# Side-chain replacements in a minibinder against a sulfurtransferase

The target is a sulfurtransferase from Alphaproteobacteria.

Target sequence: MNDPSAVSGAFGMPKFIARSVIAFLCLMLHVSASQAEPTIIDAPTAHQMQQEGSVTLIDIRRPSEWRDTGIAKGARTITMHDPEGQTGFLTAIIAGVDGDKTAPIALICASGVRSTWASAFLTQNGFTQVMNVKEGMLGRGSLRGWMKQNLPLDPAPAEN

Starting binder: SMSEKMKEKTAELDELMKELASRVKNTPKDKLLQVKQAVSMEVADKTEDIEQLIDDATTDEEFEKILQLLIQIFKDVFKKWDEILAQ

Predicted structure:
């Protein structure tokens, strides 16, 4: 007997439409620079590199998101959502690598949209080794993400 | 199959997408760069929130809300665009 959910497809068209609108927004409003695209790495690779000390793993989500889920083990927490906007975020990332824009960094957010933007933004601002953990903490579509792959977590940092 | 409200919002989004394409084509490069810089962070944030809602949505009402949130992104972007063009 056929699986009714497999045959239905009732919400396939609305999901396709909504994702297509998002893709269009991102294409038209995010600069598709002629620069090389940032390297995409999966969550298990980011975890291995963090353990080896070959990357600084940075969780760029909001503090409330860190509290909700914890953070990727060994990640630093530098929110993209700085009160000073893009300038504040850039300043915080530079400080997080002690001013060394050649430091290898890997960015992770919830499901890859923010980290994709941030990867391009930091690359445009002189960072030379930016990696994007595109599947994020939570995943998206067929991408499972850090948490569904049971990769280890640290607690959210204490608030000051 | 989509509800009538979803079809209405899809049609509105189609017009907003056409308007966006027209603005990108017709906005001088220096102003277009300012617009992209002013909105790109918020667009990335809001669209990521919507991606999660899409993954979880199972009802017409949830999809109608998703489409409305997308409409609001366009309206907010165009408002900022107009402010920059007026400078």
């Amino acid at each position: 007997m056929n699986d009714p959910s497999a045959v239905s497809g009732a919400f396939g068209m609305p999901k396709f439409i909504a994702r297509s609108v998002i893709a269009f927004l991102c294409l038209m409003l995010h600069v598709s620079a002629s620069q090389a695209e940032p390297t995409i790495i999966d969550a298990p690779t980011a975890h291995q590199m963090q353990q080896e000390g070959s990357v600084t793993l940075i969780d760029i989500r909001r503090p409330s998101e860190w509290r909700d889920t914890g953070i990727a083990k060994g990640a630093r927490t530098i929110t993209m959502h700085d009160p000073e906007g893009q300038t504040g975020f850039l300043t915080a990332i530079i400080a997080g690598v002690d001013g060394d824009k050649t430091a290898p960094i890997a960015l992770i957010c919830a499901s890859g949209v923010r980290s994709t933007w941030a990867s391009a933004f930091l690359t445009q601002n002189g960072f030379t080794q930016v990696m994007n953990v595109k599947e994020g903490m939570l995943g998206r579509g067929s991408l499972r993400g850090w948490m569904k792959q049971n990769l280890p977590l640290d607690p959210a940092p204490a608030e000051n | 199959s989509m509800s009538e409200k979803m079809k209405e919002k899809t049609a509105e989004l189609d017009e907003l997408m056409k308007e966006l394409a027209s603005r990108v084509k017709n906005t001088p490069k220096d102003k277009l760069l300012q617009v992209k810089q002013a909105v790109s962070m918020e667009v990335a944030d809001k669209t990521e929130d919507i991606e999660q809602l899409i993954d979880d949505a199972t009802t017409d009402e949830e999809f109608e809300k998703i489409l409305q949130l997308l409409i609001q992104i366009f309206k907010d972007v165009f408002k900022k665009w107009d402010e920059i063009l007026a400078q």

All structures and effects described here are computational predictions, not measurements.

## 1. A44G and E48H

Binder Ala44 rests on target Trp117, while binder Glu48 hydrogen-bonds to the target's Ser111–Arg114 segment and pairs with Arg114. Predicted binding after A44G and E48H deteriorates sharply from the starting design, the initial reference. The binder shifts, and both new residues merely graze the target's 31–34 stretch. Losing the carboxylate and the methyl group together probably removes an anchor.

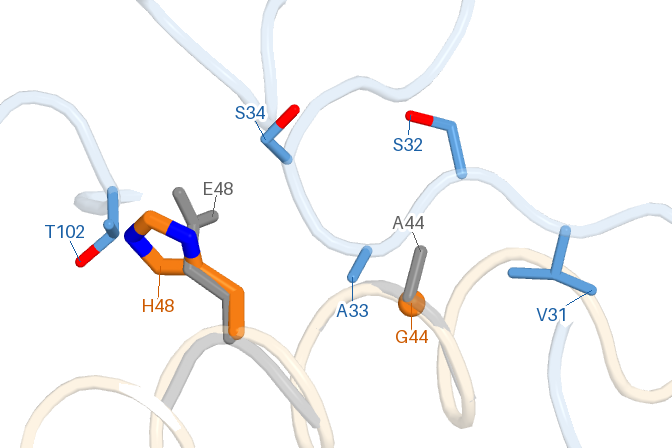
E48H and A44G near target Val31–Ser34, with the old binder laid onto the new pose (old side chains gray, new ones orange, target residues blue). Only one of the repeated predictions is pictured each time, with dashes for its possible hydrogen bonds; the text counts only contacts that most of the models share.

## 2. L13M, E48V and I50V

Binder Leu13 and Ile50 contact target Val21 and Ile22 respectively, and Glu48 holds the Ser111–Arg114 segment. In this model, the three replacements appear to leave the binder far worse at binding. Met13 and Val50 keep their partners. Val48 touches target Val113 and Arg114 but can form neither the hydrogen bonds nor the salt bridge, the likeliest cost.

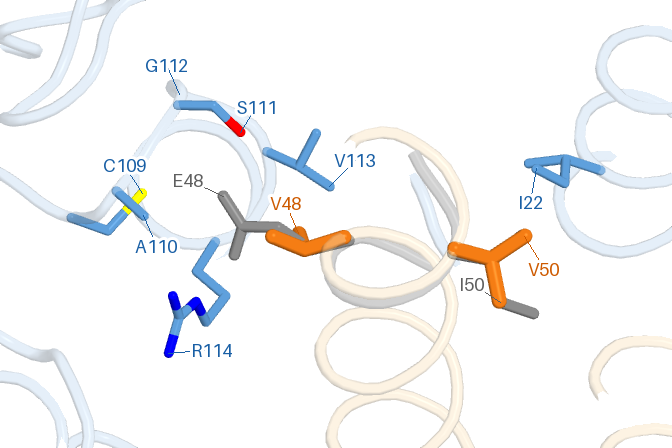
E48V and I50V with target Ile22 and Cys109–Arg114.

## 3. A44L and E48R

Binder Ala44 lies against target Trp117, and Glu48 offsets the charge of target Arg114. With A44L and E48R, the predicted result is a much looser binder than the reference. Leu44 touches target Val31 and Trp117. Arg48 pairs with target Glu65 but abandons the hydrogen bonds and brings positive charge near Arg114, which plausibly outweighs the new pairing.

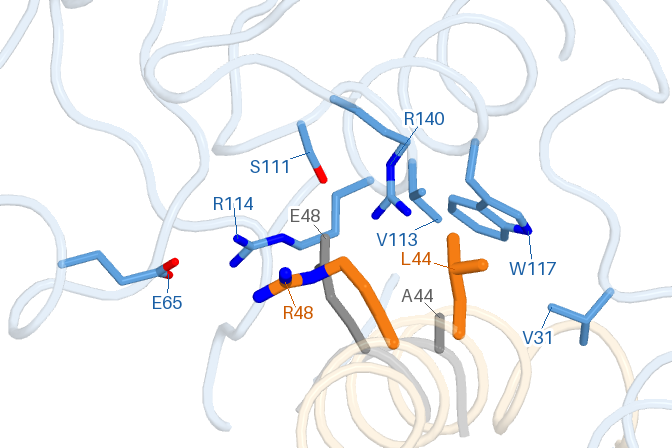
E48R and A44L with target Val31, Glu65, Arg114 and Trp117.

## 4. S1Q and S40D

Binder Ser1 only brushes target Ala10, whereas Ser40 hydrogen-bonds to target Trp117. Modelled binding falls steeply after these replacements. Gln1 remains peripheral, and Asp40 keeps the bond and adds contact with target His30, although binder Glu48 loses its bond to the target's Val113 backbone. These modest changes do not readily explain so large a loss.

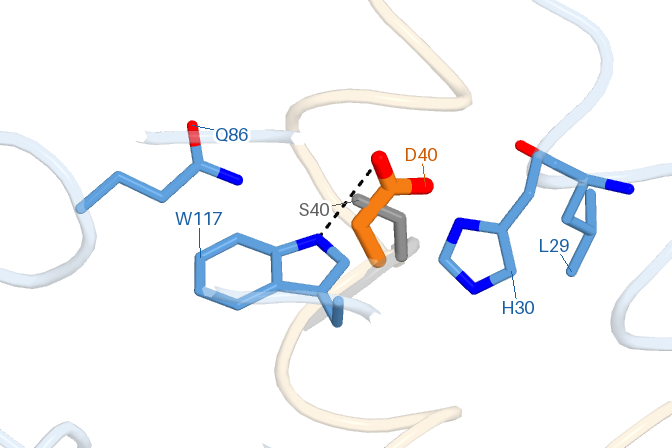
S40D with target Leu29, His30, Gln86 and Trp117.

## 5. K36N, M41L and D60N

Binder Lys36 leans on target Leu29, Met41 spans target Met80, Gly85, Gln86 and Trp117, and Asp60 grazes target Phe11. The model suggests that the replacements leave the binder worse at binding. Asn36 trades packing for a bond to the Leu29 backbone, Leu41 misses Gly85, and Asn60 stays marginal. Reduced packing by the shorter side chains may be responsible.

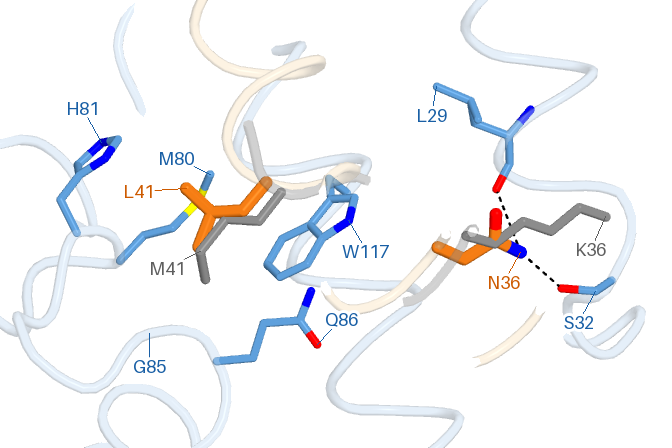
M41L and K36N with target Leu29, Met80, Gly85, Gln86 and Trp117.

## 6. V43T and A44L

Binder Val43 scarcely reaches target Leu29, and Ala44 sits on target Trp117. The variant carrying V43T and A44L is expected to bind far more loosely than the reference. Thr43 meets target Leu25 and Leu44 stays on Trp117, but binder Ser40 loses its bond to that tryptophan, as in trial 3. Leucine may crowd the site, though it is never tested alone.

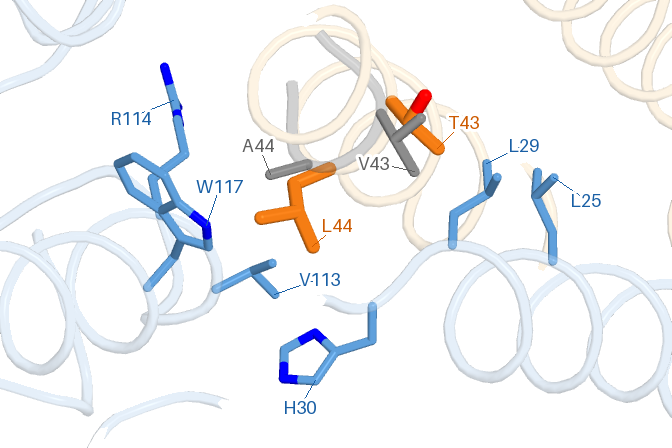
A44L and V43T with target Leu25, Leu29 and Trp117.

## 7. D45E and I66M

Binder Asp45 pairs with target Arg62 and touches His81, while Ile66 has only marginal contact with target Ala18. Predicted binding after D45E and I66M improves, and this design becomes the reference. Glu45 gives up the salt bridge but hydrogen-bonds to His81 and reaches target Met80; Met66 has no steady partner. The longer acid probably fits better, although its contribution is not isolated.

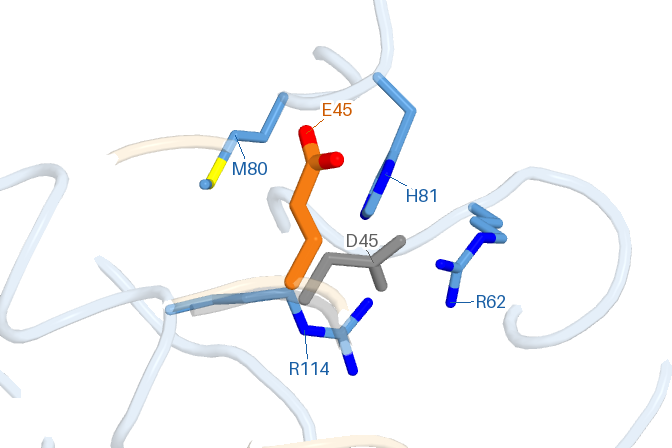
D45E with target Arg62, Met80, His81 and Arg114.

## 8. S40K, E48D and D55E

Binder Ser40 bonds to target Trp117, Glu48 to the Ser111–Arg114 segment, and Asp55 pairs with target Arg19. In the model, these replacements leave the binder much worse at binding. Glu55 retains its salt bridge, but Lys40 and Asp48 make only glancing contacts. Bulky lysine may force this part of the helix away, keeping the shorter acid from its site.

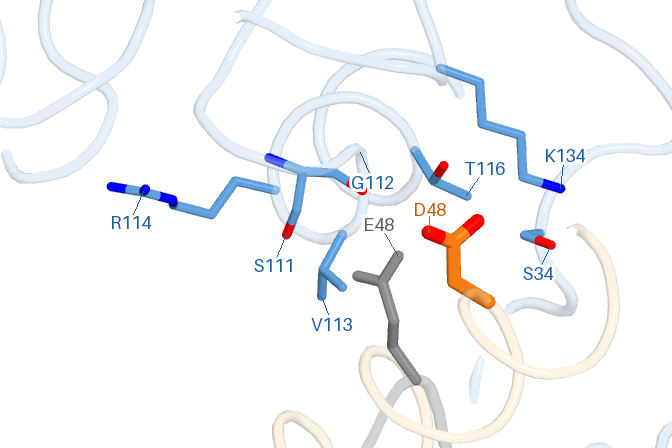
E48D with target Ser34 and Ser111–Arg114.

## 9. E48D and Q52R

Binder Glu48 grips the target's Ser111–Arg114 segment, while Gln52 skims target Glu65, Ala110, Arg114 and Leu138. This pair of replacements yields a looser predicted binder than the reference. Asp48 keeps the Ser111 side-chain bond and the salt bridge but loses the backbone bonds. Arg52 pairs with Glu65 yet approaches target Arg62 and Arg114, so repulsion may contribute.

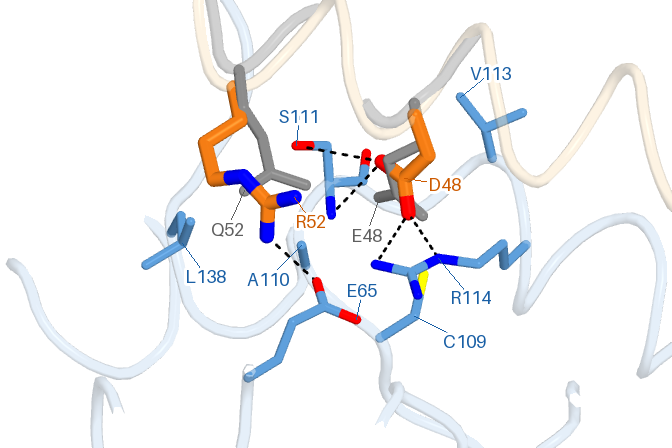
E48D and Q52R with target Glu65, Ser111, Arg114 and Leu138.

## 10. E48D and F63R

Binder Glu48 again starts bound to the Ser111–Arg114 segment, and Phe63 covers target Phe11, Pro14 and Lys15. Computed binding improves after E48D and F63R, and both pass into the new reference. Asp48 bonds to the target backbone at Ser111, Val113 and Arg114 and retains the salt bridge, whereas Arg63 touches only Pro14. Aspartate can therefore serve here, and its earlier setbacks may reflect the accompanying replacements. The contacts do not clearly explain the gain.

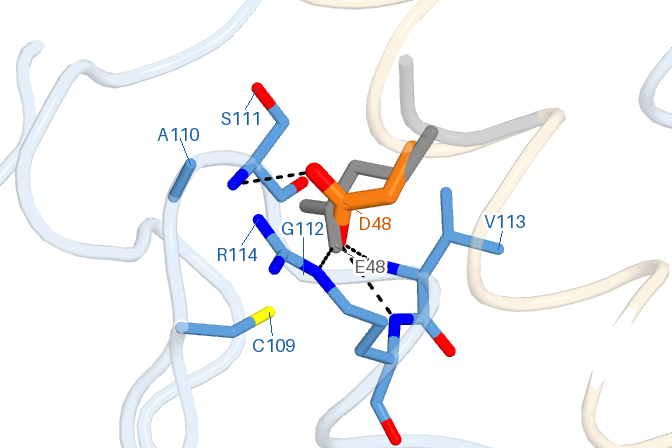
E48D with target Cys109–Arg114.

## 11. D55N and F74M

Binder Asp55 pairs with target Arg19 and bonds to the Gly141 backbone, and Phe74 lies on target Val21 and Leu25. In this model, the replacements appear to weaken binding. Asn55 hydrogen-bonds to Arg19 and the target's Gly139 backbone but lacks a charge, while Met74 hardly reaches Val21. Either the lost salt bridge or the thinner hydrophobic packing could account for this.

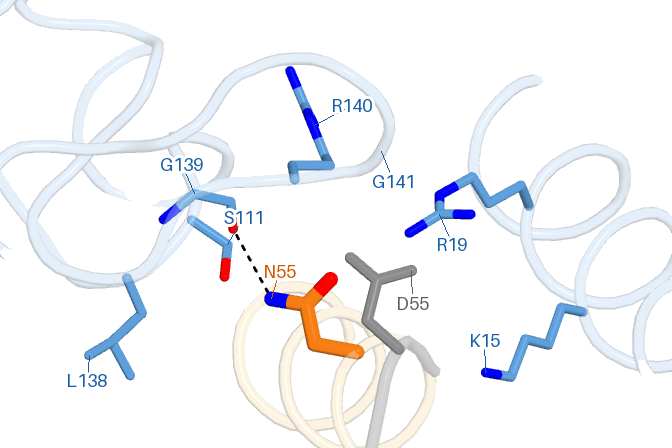
D55N with target Arg19 and Leu138–Gly141.

## 12. S3T, T47L and R63L

Binder Ser3 has no stable target contact, Thr47 touches target Ile22, and Arg63 touches target Pro14. The resulting binder is predicted to be tighter than the reference and takes its place, carrying all three replacements. Thr3 remains uninvolved, Leu47 adds target Leu25, and Leu63 recovers target Phe11 and Lys15. Fuller nonpolar coverage of the target's hydrophobic helix is the likely benefit, although neither leucine can be credited individually.

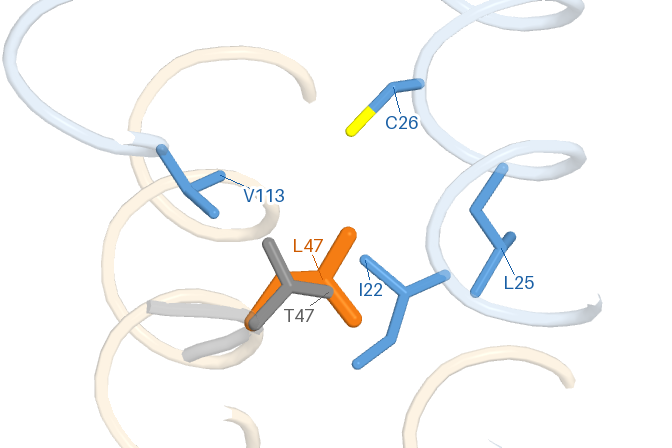
T47L with target Ile22, Leu25, Cys26 and Val113.

## 13. K36R, M41T and E51F

Binder Lys36 contacts target Leu29–Val31, Met41 reaches target Met80, Gly85, Gln86 and Trp117, and Glu51 pairs with target Arg19 and Arg140. Predicted binding deteriorates greatly after these replacements. Arg36 moves its backbone bond from target His30 to Met28, and Thr41 keeps only Met80 and Trp117. Phe51 still touches target Ile22 and Arg140 but forfeits both salt bridges. Lost charge pairing and reduced packing probably combine.

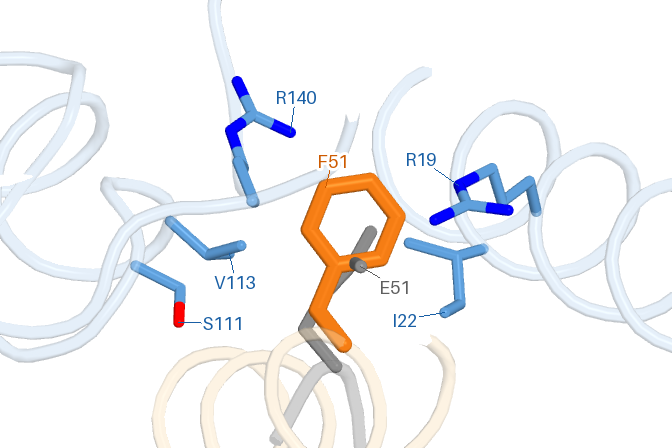
E51F with target Arg19, Ile22 and Arg140.

## 14. I54T and F74N

Binder Ile54 nestles against target Lys15, Ala18 and Arg19, and Phe74 against target Val21 and Leu25. The model indicates that the replacements leave the binder far worse at binding. Thr54 loses Ala18, Asn74 almost leaves its partners, and binder Glu51 no longer pairs with Arg19. Smaller polar side chains seem poorly suited to this largely nonpolar surface.

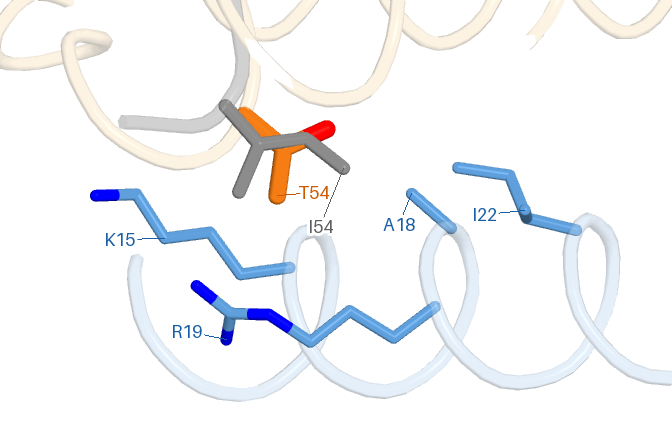
I54T with target Lys15, Ala18, Arg19 and Ile22.

## 15. S40G, D48K and E51L

Binder Ser40 bonds to target Trp117, Asp48 holds the Ser111–Arg114 segment, and Glu51 bridges target Arg19 and Arg140. This combination gives a much looser predicted binder than the reference. The binder shifts, leaving Gly40 and Lys48 with only faint contacts and Leu51 on target Ile22 alone. Removing two acids and adding a base beside an arginine-rich surface is the probable cause.

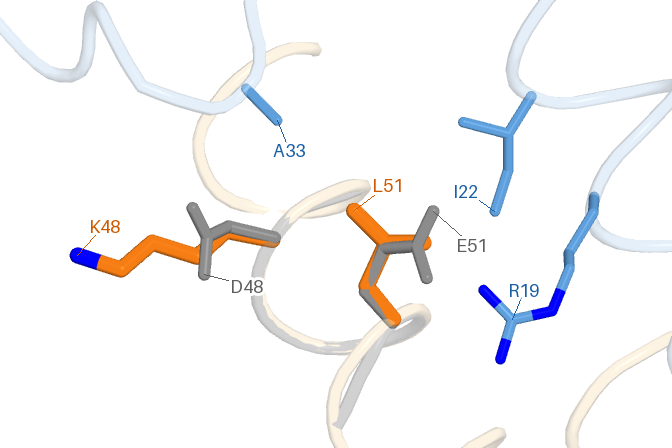
D48K and E51L with target Arg19, Ile22 and Ala33, with the old binder laid onto the new pose.

## 16. The final design and what the target favors

The best design is that of trial 12, which differs from the start by S3T, D45E, T47L, E48D, F63L and I66M. Its interface is modelled with confidence, and its predicted binding is far better than that of the starting binder.

Final binder: SMTEKMKEKTAELDELMKELASRVKNTPKDKLLQVKQAVSMEVAEKLDDIEQLIDDATTDEELEKMLQLLIQIFKDVFKKWDEILAQ

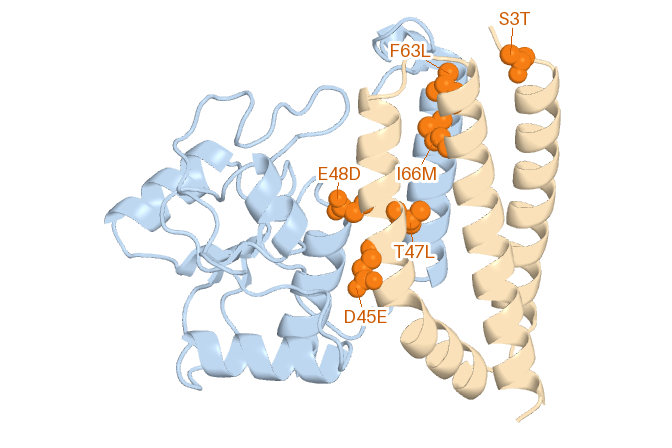
The final complex, with the target pale blue, the binder pale orange and side chains that differ from the start as orange spheres.

Because every trial combines replacements, preferences at single positions remain inferences. The predictions most consistently favor an acid at binder position 48, either aspartate or glutamate, bonding to the backbone of the target's Ser111–Arg114 segment and pairing with Arg114. They also favor acids at binder positions 51 and 55, facing target Arg19 and Arg140, and glutamate at 45, beside target Met80 and His81.

Along the target's Phe11–Leu29 stretch, the predictions favor substantial hydrophobic side chains, such as binder Leu47, Ile54, Leu63 and Phe74. Around target Trp117, they favor small Ser40 and Ala44 together with the long, flexible Met41.

The changes to avoid, on these predictions, are neutral or basic residues at binder position 48, loss of the acids at 51 and 55, and arginine at 52. Designs also fare worse with larger residues or glycine at 40 and 44, shorter ones at 41, or small polar ones at 54 and 74.